# Reshaping a minibinder for the phosphatase TpbA

An exposed β-strand offers backbone hydrogen bonds to any strand that lines up beside it, but those bonds look much the same from one protein to the next. Recognition also depends on side chains. At this site on TpbA, a protein tyrosine phosphatase from Pseudomonas, a binder has to negotiate a strand, a partly hydrophobic helix and a rim of positive charges all at once.

Target sequence: MAIVPRLRTLALATLIALGSPVLAAHADARPDTWAQPLDTSFNLYRMSPTLYRSAMPHSQDVALLEKLGVHSVLTFTKPDDKAWLGGAPVQVLRYPTHADHVDDADVIAVLHILQTAQQQGPVLMHCSHGRDRTGLFAAMYRIVIQGWSKEEALKEMVDGGFGHADDMGPAIHYVQNVEVEAVRTAMREGRCSTSLFSLCNLKGLVEGSLGTTQAAAPPAPAKP

Starting binder, 63 residues: EDDLILSISKNGKDYYLTKKKIKVFKDGKLLGSADPKDMEEFFKKYGPDDPSVKIFADFFLSR

Co-folded model of the target and the binder:
């Protein structure tokens, strides 16, 4: 009897779902760990108390984002989110990318941006449709920050209801082929890439090459 | 031909990082710029009273 209304609800939903037109009768409840839908009109989902994902929002969406306490918005597109925010007191971050040009250094950079921004309050990350670029970085956040398996993150990415997967090929391909432990190690060590011989795209470029300072020395730690 | 790496906007200030420069604008007007090697002095001059600069500085120092 204390067995959850969920189990009995699933049994009742299974009976009702026998009238459904689609064999996608996954009467199963959405996993509690998956991003939870909040507003399907712009593909808004909650990944955690401090992280949201969506498609490109519009001005009518601002009130909901303020209600959710969103402090920062991060776009992977070039357009400036100030255009739809209408003066709302939200921090605007832009990291322009294309899914077919994302590498490990981009993933490491975006995960650092997300973790830093999350210290100030909830973050919304988005691209145009909330599927490809956003899906790639969401999967990598699951794997690297939240410790999910690659297989579990891919399942959420593809089956999570964020949109059609037929134009997600490059994003799926990246996640399928990423060396997860190399990225986790680079994040833990404060490196900006997984290559021992590559220069960082951000900190190394702006401070000069750390590798040239110590001839094949490992990259500097995350904190100077 | 500077490709944008990262930008942050809050309270009428815009900070831009490219491969060559970091820049800050106020209401569309350039307040300052620096070469990457002068980043700490840039943040000292344009950053102390702006919370947006904290995330920008933490981004650089955490990498």
């Amino acid at each position: 009897m204390a067995i959850v209304p969920r189990l009995r609800t699933l049994a009742l939903a299974t009976l009702i779902a026998l009238g459904s037109p689609v064999l996608a009768a996954h009467a199963d409840a959405r996993p509690d760990t998956w991003a939870q839908p909040l507003d399907t009109s712009f593909n808004l989902y909650r990944m955690s108390p401090t992280l949201y994902r969506s498609a490109m929002p519009h001005s009518q969406d601002v009130a909901l984002l303020e209600k959710l306490g969103v402090h920062s918005v991060l776009t992977f597109t070039k357009p400036d989110d100030k255009a739809w925010l209408g003066g709302a007191p939200v921090q605007v971050l832009r990291y322009p990318t294309h899914a077919d040009h994302v590498d490990d250094a981009d993933v490491i950079a975006v995960l650092h941006i997300l973790q830093t921004a999350q210290q100030q309050g909830p973050v919304l990350m988005h691209c145009s449709h909330g599927r490809d670029r956003t899906g790639l970085f969401a999967a990598m956040y699951r794997i690297v920050i939240q410790g999910w398996s690659k297989e579990e993150a891919l399942k959420e990415m593809v089956d999570g209801g964020f949109g059609h997967a037929d134009d997600m090929g490059p994003a799926i391909h990246y996640v399928q082929n990423v060396e997860v432990e190399a990225v986790r190690t680079a994040m833990r060590e404060g490196r900006c890439s997984t290559s021992l011989f590559s220069l960082c795209n951000l900190k190394g470029l702006v401070e000069g090459s750390l590798g040239t300072t110590q001839a094949a020395a490992p990259p500097a730690p995350a904190k100077p | 031909e500077d490709d944008l790496i990262l930008s942050i906007s809050k309270n009428g200030k815009d900070y831009y990082l490219t491969k060559k420069k970091i820049k800050v604008f106020k209401d569309g007007k350039l307040l300052g710029s620096a070469d990457p090697k002068d980043m700490e002095e840039f943040f000292k001059k344009y950053g102390p009273d702006d919370p947006s600069v904290k995330i920008f500085a933490d981004f650089f120092l955490s990498r």

All structures here are models, and every verdict on binding comes from computation rather than experiment.

In the starting model, the binder's first strand pairs with the target, with Ser7 and Ser9 making backbone hydrogen bonds to TpbA's Arg94 and Val92. Binder Asp14 forms a salt bridge with target Lys82, and the binder's second helix lies against target Ala109, Ile113 and Thr116. Each variant is compared with the parent sequence, meaning the best design up to that point.

## F60Y+R63F

Together, F60Y and R63F are predicted to leave binding about the same. At the binder's tail, Arg63 only grazes target Gly190 and Arg191, whereas Phe63 packs against both and reaches Ile108 and His112. In the second helix, Phe60 brushes target Leu202 and Lys203, while Tyr60 finds no steady partner. The pose shifts, and the added contact brings no net gain, so the parent sequence stays.

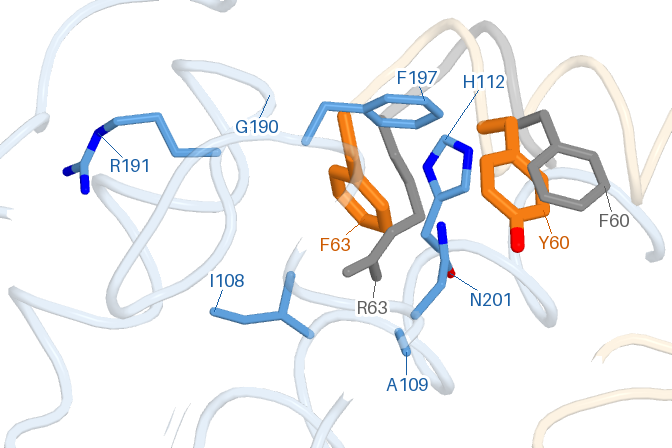
R63F and F60Y near target Ile108, His112, Gly190 and Arg191, with old side chains in gray, new ones in orange and target residues in blue. The close-ups each come from a single predicted structure, whose polar contacts are dashed; some don't hold up in repeat predictions, and the text doesn't count them.

## A57L

A57L is predicted to improve binding. Neither alanine nor leucine makes steady target contact from this spot in the binder's second helix. The pose moves, however, and binder Ser9 now hydrogen-bonds to target Lys82 instead of merely resting against it. The larger side chain may alter the binder's internal packing and thus how it sits, though the contacts cannot establish that. A57L is carried forward.

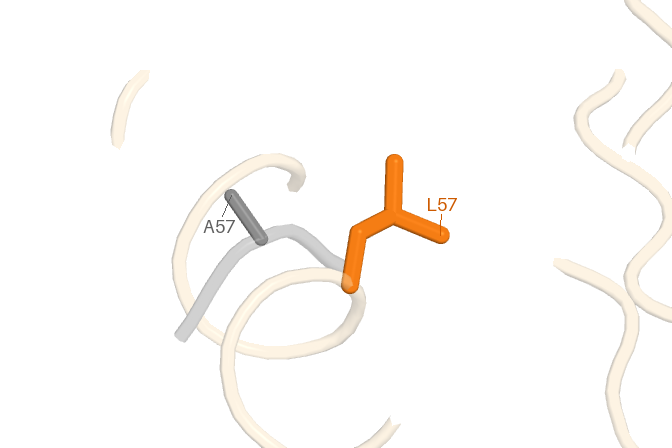
A57L, with the old binder laid onto the new pose and no target residue close enough to draw.

## P36E

This loop mutation is predicted to impair binding severely. Binder Pro36 touched target Val206 in the starting design but has no steady contact in the current parent sequence. With glutamate there, the model cannot place the binder with confidence. Lost contacts do not explain this; perhaps proline's rigid ring helps the loop hold its shape.

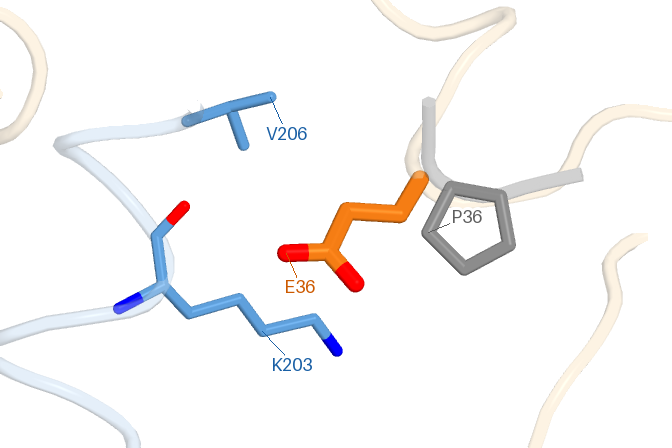
P36E near target Lys203 and Val206, with the variant laid onto the earlier design's pose.

## D14E+I55Y

The pair D14E and I55Y is predicted to diminish binding. Locally, little changes: Glu14 in the binder's second strand keeps the salt bridge to target Lys82, and Tyr55 in the second helix meets target Thr116 as isoleucine did. But the pose shifts, costing binder Ser9 its hydrogen bond to Lys82 and binder Phe56 its contact with target Gln91. Both replacements are longer, so either could be nudging the binder out of position.

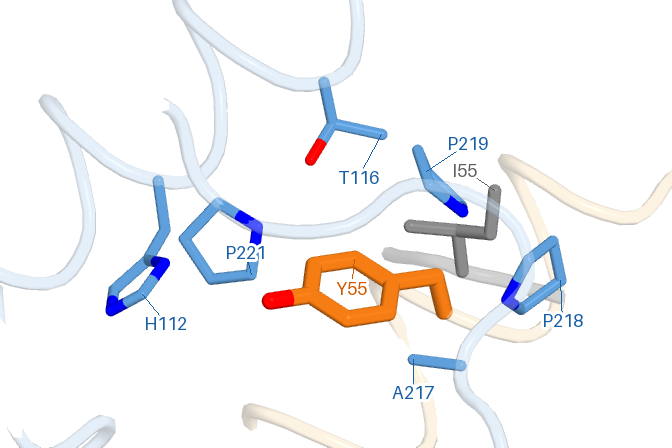
I55Y beside target His112 and Thr116.

## L6D+F56T

A large drop in binding is predicted for L6D with F56T. In the parent sequence, Leu6 on the first strand lightly touches target Arg94, Tyr95 and Ile113. Phe56, on the second helix, spans target Gln91, Leu93, Ile113, Thr116 and Ala117. The variant has no reliable docked pose. A charge beside this largely nonpolar patch and the loss of the ring covering it are both plausible causes.

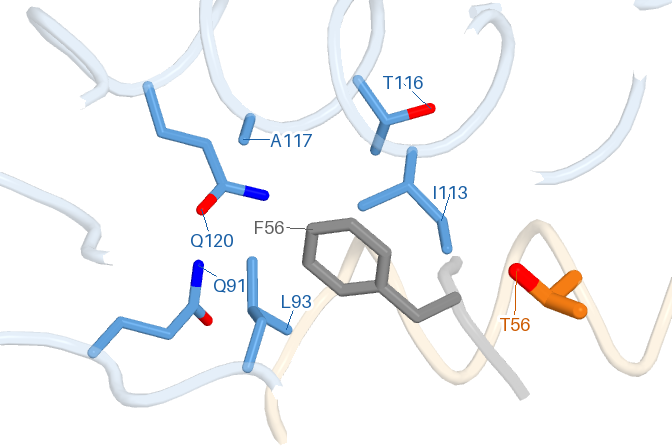
F56T facing target Leu93, Ile113, Thr116 and Ala117, with the variant laid onto the earlier design's pose.

## L4H+F60L

Combining L4H and F60L is predicted to impair binding sharply. Leu4, just before the binder's first strand, lies against target Arg94 and Pro96; histidine keeps only Pro96. Phe60, which in the current parent sequence packs against target Tyr95, Ala109 and Ile113, becomes a leucine that touches Leu199 instead.

In the shifted pose, the binder's first strand gains some packing, but its Ser9 loses the hydrogen bond to target Lys82 and its Ile55 leaves target Thr116. The new contacts appear to be a poor trade, though neither mutation can be singled out.

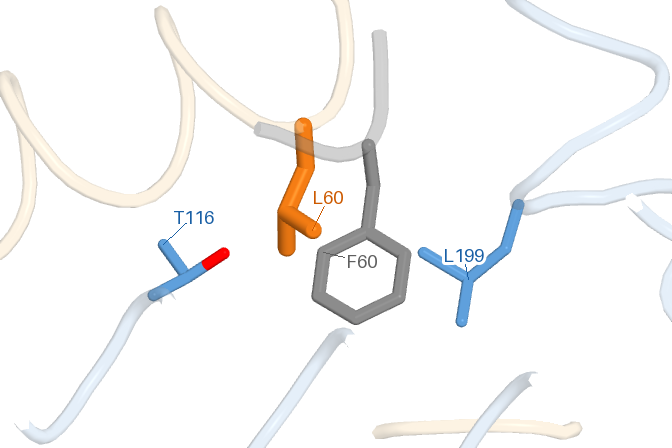
F60L with target Thr116 and Leu199, the old binder laid onto the new pose.

## L4P

On its own, L4P is predicted to diminish binding greatly. Where the binder's leucine packs against target Arg94 and Pro96, proline hardly reaches either. Its ring folds back onto the backbone, so it probably gives up nonpolar contact while also constraining the approach to the first strand.

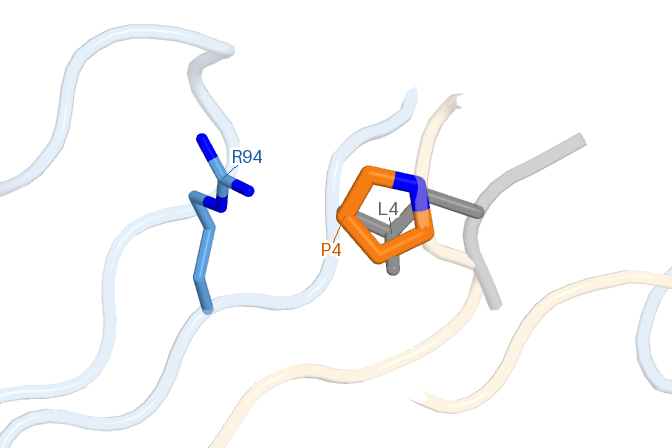
L4P next to target Arg94, with the old binder laid onto the new pose.

## I8P+L61Q

I8P plus L61Q is predicted to impair binding heavily. Binder Ile8 sits between the two strand-pairing serines and rests on target Leu93, while Leu61, after the second helix, only skims target Lys203. No convincing complex emerges for the variant. Proline lacks an amide hydrogen and fits poorly within a β-strand, which makes it the likelier cause, although L61Q may contribute.

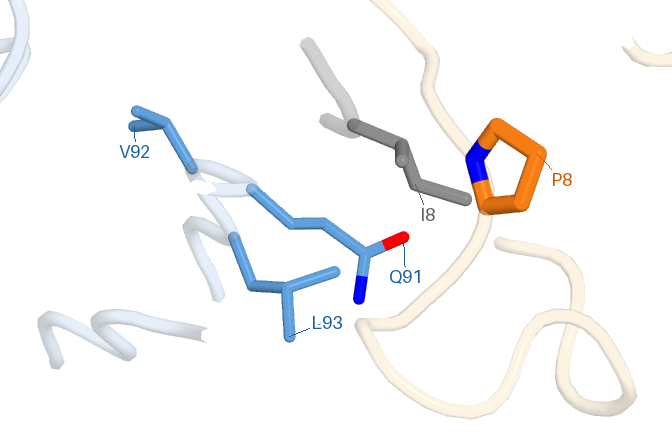
I8P opposite target Gln91, Val92 and Leu93, with the variant laid onto the earlier design's pose.

## F56A

Trimming binder Phe56 to alanine is predicted to diminish binding. The ring bridges Gln91 and Leu93 on the target's strand and Ile113, Thr116 and Ala117 on its helix; alanine holds on to none of them. This single mutation isolates the side chain's contribution and suggests that the patch needs a large hydrophobic cover.

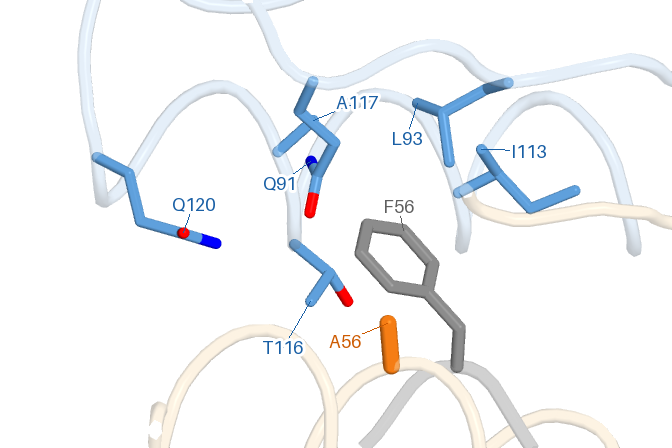
F56A facing target Gln91, Leu93, Ile113, Thr116, Ala117 and Gln120.

## E1I+R63K

Changing both ends of the binder with E1I and R63K is predicted to impair binding. Glu1 has a glancing contact with target Arg94, and Arg63 now hydrogen-bonds to the backbone of target Gly190. Neither replacement keeps a steady contact. Losing a negative charge near Arg94 could matter, as could losing that hydrogen bond, although the earlier variant containing R63F shows that arginine is not always needed there.

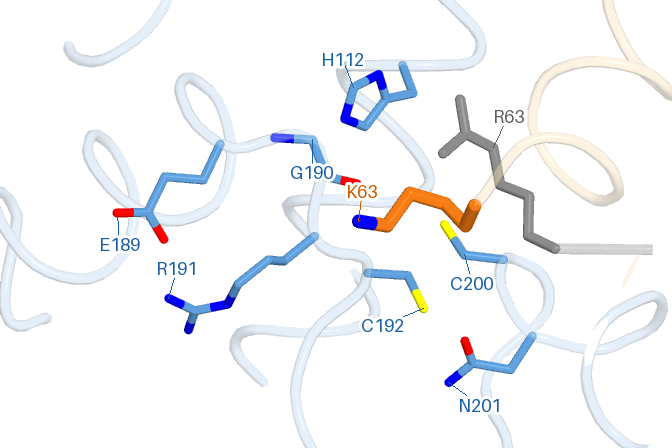
R63K near target His112, Glu189, Gly190 and Arg191.

## L4R

With L4R, the mutation is predicted to diminish binding substantially. The binder leucine that lay on target Arg94 and Pro96 becomes a positive charge close to Arg94, and repulsion is the natural suspect. As the pose shifts, binder Ser7 loses its side-chain hydrogen bond to Arg94, while binder Ile55 and Phe56 lose target Thr116 and Gln91, respectively. New packing between binder Ile5 and target Tyr95 does not make up for it.

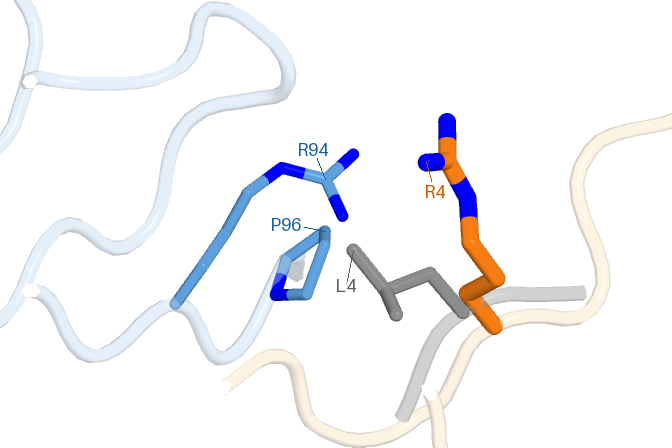
L4R beside target Arg94 and Pro96.

## S7A+I55Q

S7A and I55Q together are predicted to impair binding drastically. Binder Ser7 engages target Arg94 through both backbone and side chain, and binder Ile55 packs against target Thr116. The variant yields no trustworthy pose. Alanine could still pair through its backbone but has no hydroxyl, and glutamine makes a nonpolar contact polar. Either change, or both, may be responsible.

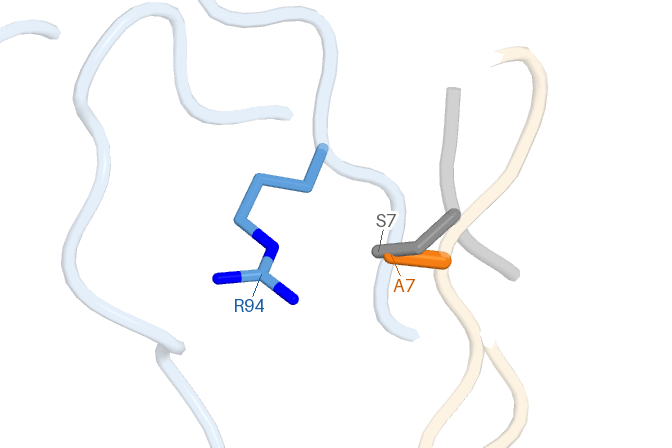
S7A next to target Arg94, with the variant laid onto the earlier design's pose.

## L6F+K21S

L6F with K21S is predicted to boost binding. Where binder Leu6 made only light contact, Phe6 packs against target Leu93 and Ile113, and nearby binder Ile8 gains target Gln91. Position 21, in the binder's third strand, has no steady target contact before or after. Better filling of the hydrophobic patch is the simplest explanation, though K21S may help indirectly. Both mutations join the parent sequence.

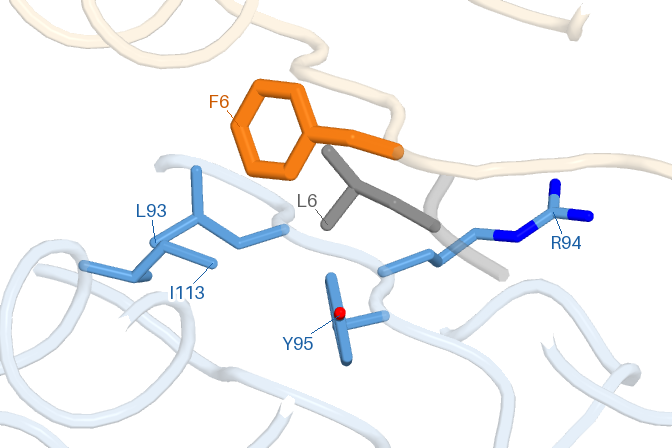
L6F among target Leu93, Arg94, Tyr95 and Ile113.

## Y16E+S62V

The combination of Y16E and S62V is predicted to improve binding. Tyr16, in the binder's second strand, grazes target Asp80, Lys82 and Arg94, and Ser62 in the tail grazes target Lys203. Neither replacement contacts the target steadily, so the contacts leave the gain unexplained. Longer-range attraction between Glu16 and the target's basic residues is one possibility. Both mutations are kept.

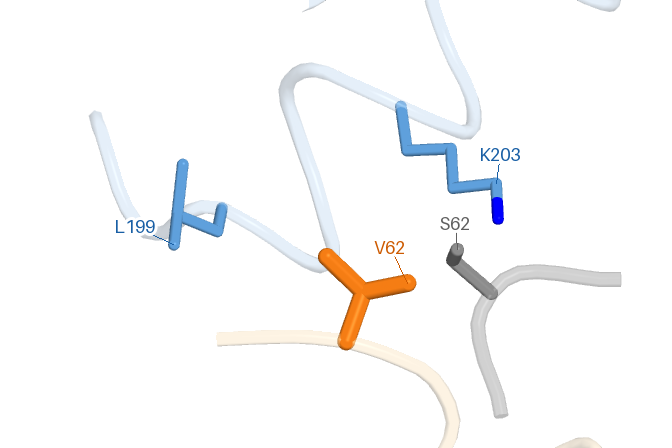
S62V near target Leu199 and Lys203, with the old binder laid onto the new pose.

## I8L

Swapping binder Ile8 for leucine is predicted to make little difference to binding. Both isomers pack against target Gln91 and Leu93, although binder Lys10 loses a hydrogen bond to Gln91. The position seems to accept either branching pattern, and the parent sequence keeps isoleucine.

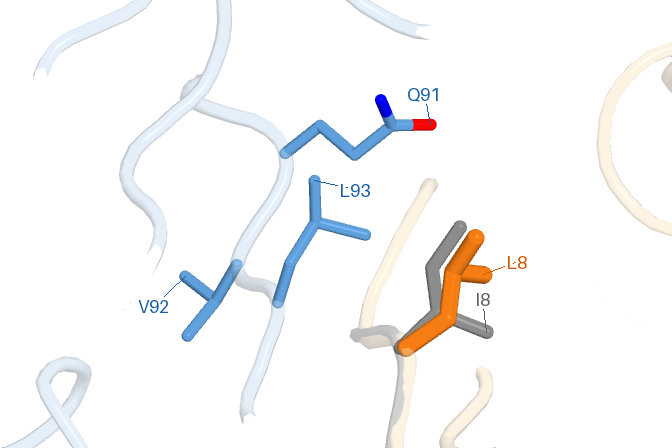
I8L opposite target Gln91, Val92 and Leu93.

## L4I+I5W

L4I and I5W are predicted to leave binding essentially unchanged. On the first strand, binder Ile5 only brushes the target, whereas Trp5 hydrogen-bonds to target Tyr95 and packs against it and Cys200, Asn201, Leu202 and Leu205. Meanwhile, binder Ile4 keeps target Pro96 but loses Arg94, and binder Lys10 loses its hydrogen bond to target Gln91. Gains and losses may cancel, and neither mutation is retained.

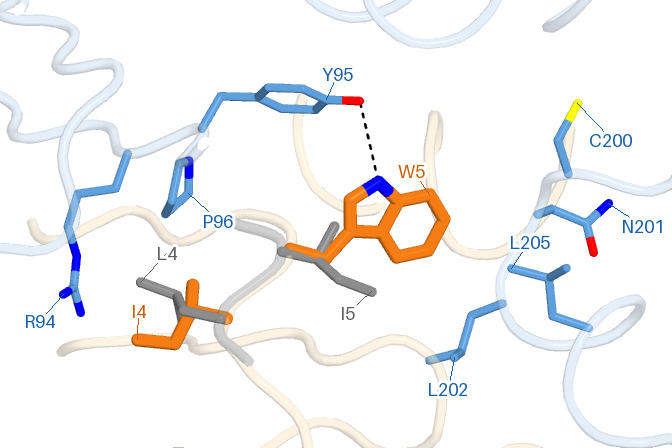
I5W and L4I near target Arg94, Tyr95, Pro96, Cys200 and Leu202.

## The resulting design

The best design carries L6F+Y16E+K21S+A57L+S62V. It is predicted to bind far better than the starting binder, with a confidently modelled interface. Of its new residues, only Phe6 makes steady target contact.

Final sequence: EDDLIFSISKNGKDYELTKKSIKVFKDGKLLGSADPKDMEEFFKKYGPDDPSVKIFLDFFLVR

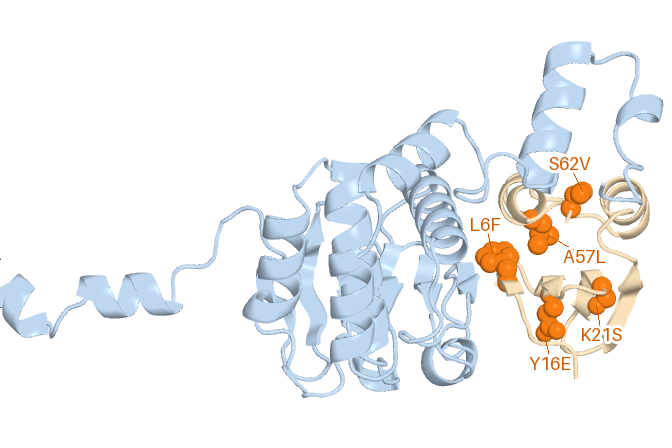
The final complex, with the target in pale blue, the binder in pale orange and side chains that differ from the start as orange spheres.

## What TpbA wants from a binder

The predictions favor an intact binder strand paired with target Val92 and Arg94. The best design uses serines at positions 7 and 9, with an aliphatic side chain, isoleucine or leucine, between them. Just before the strand, position 4 favors leucine against target Arg94 and Pro96, and isoleucine is tolerated alongside Trp5.

The hydrophobic patch around target Leu93 and Ile113 favors aromatic cover. Binder Phe56 has the most direct support, and Phe6 appears to complement it. Binder Ile55, Phe59 and Phe60 extend the packing to target Thr116, Ile108, Ala109, His112 and Tyr95. Polar contacts line the edges: binder Ser9 and Asp14 meet target Lys82, Lys10 meets target Gln91, and Ser52 meets target Gln120.

The models argue against proline at or within the start of the pairing strand, a positive charge at binder position 4, a small side chain at 56, and replacing Pro36 with glutamate. Polar replacements facing the hydrophobic patch also fare poorly, though only paired mutations test them. Above all, the predictions favor preserving the fit of strand and helix together, since extra contacts at the margins do not by themselves improve modelled binding.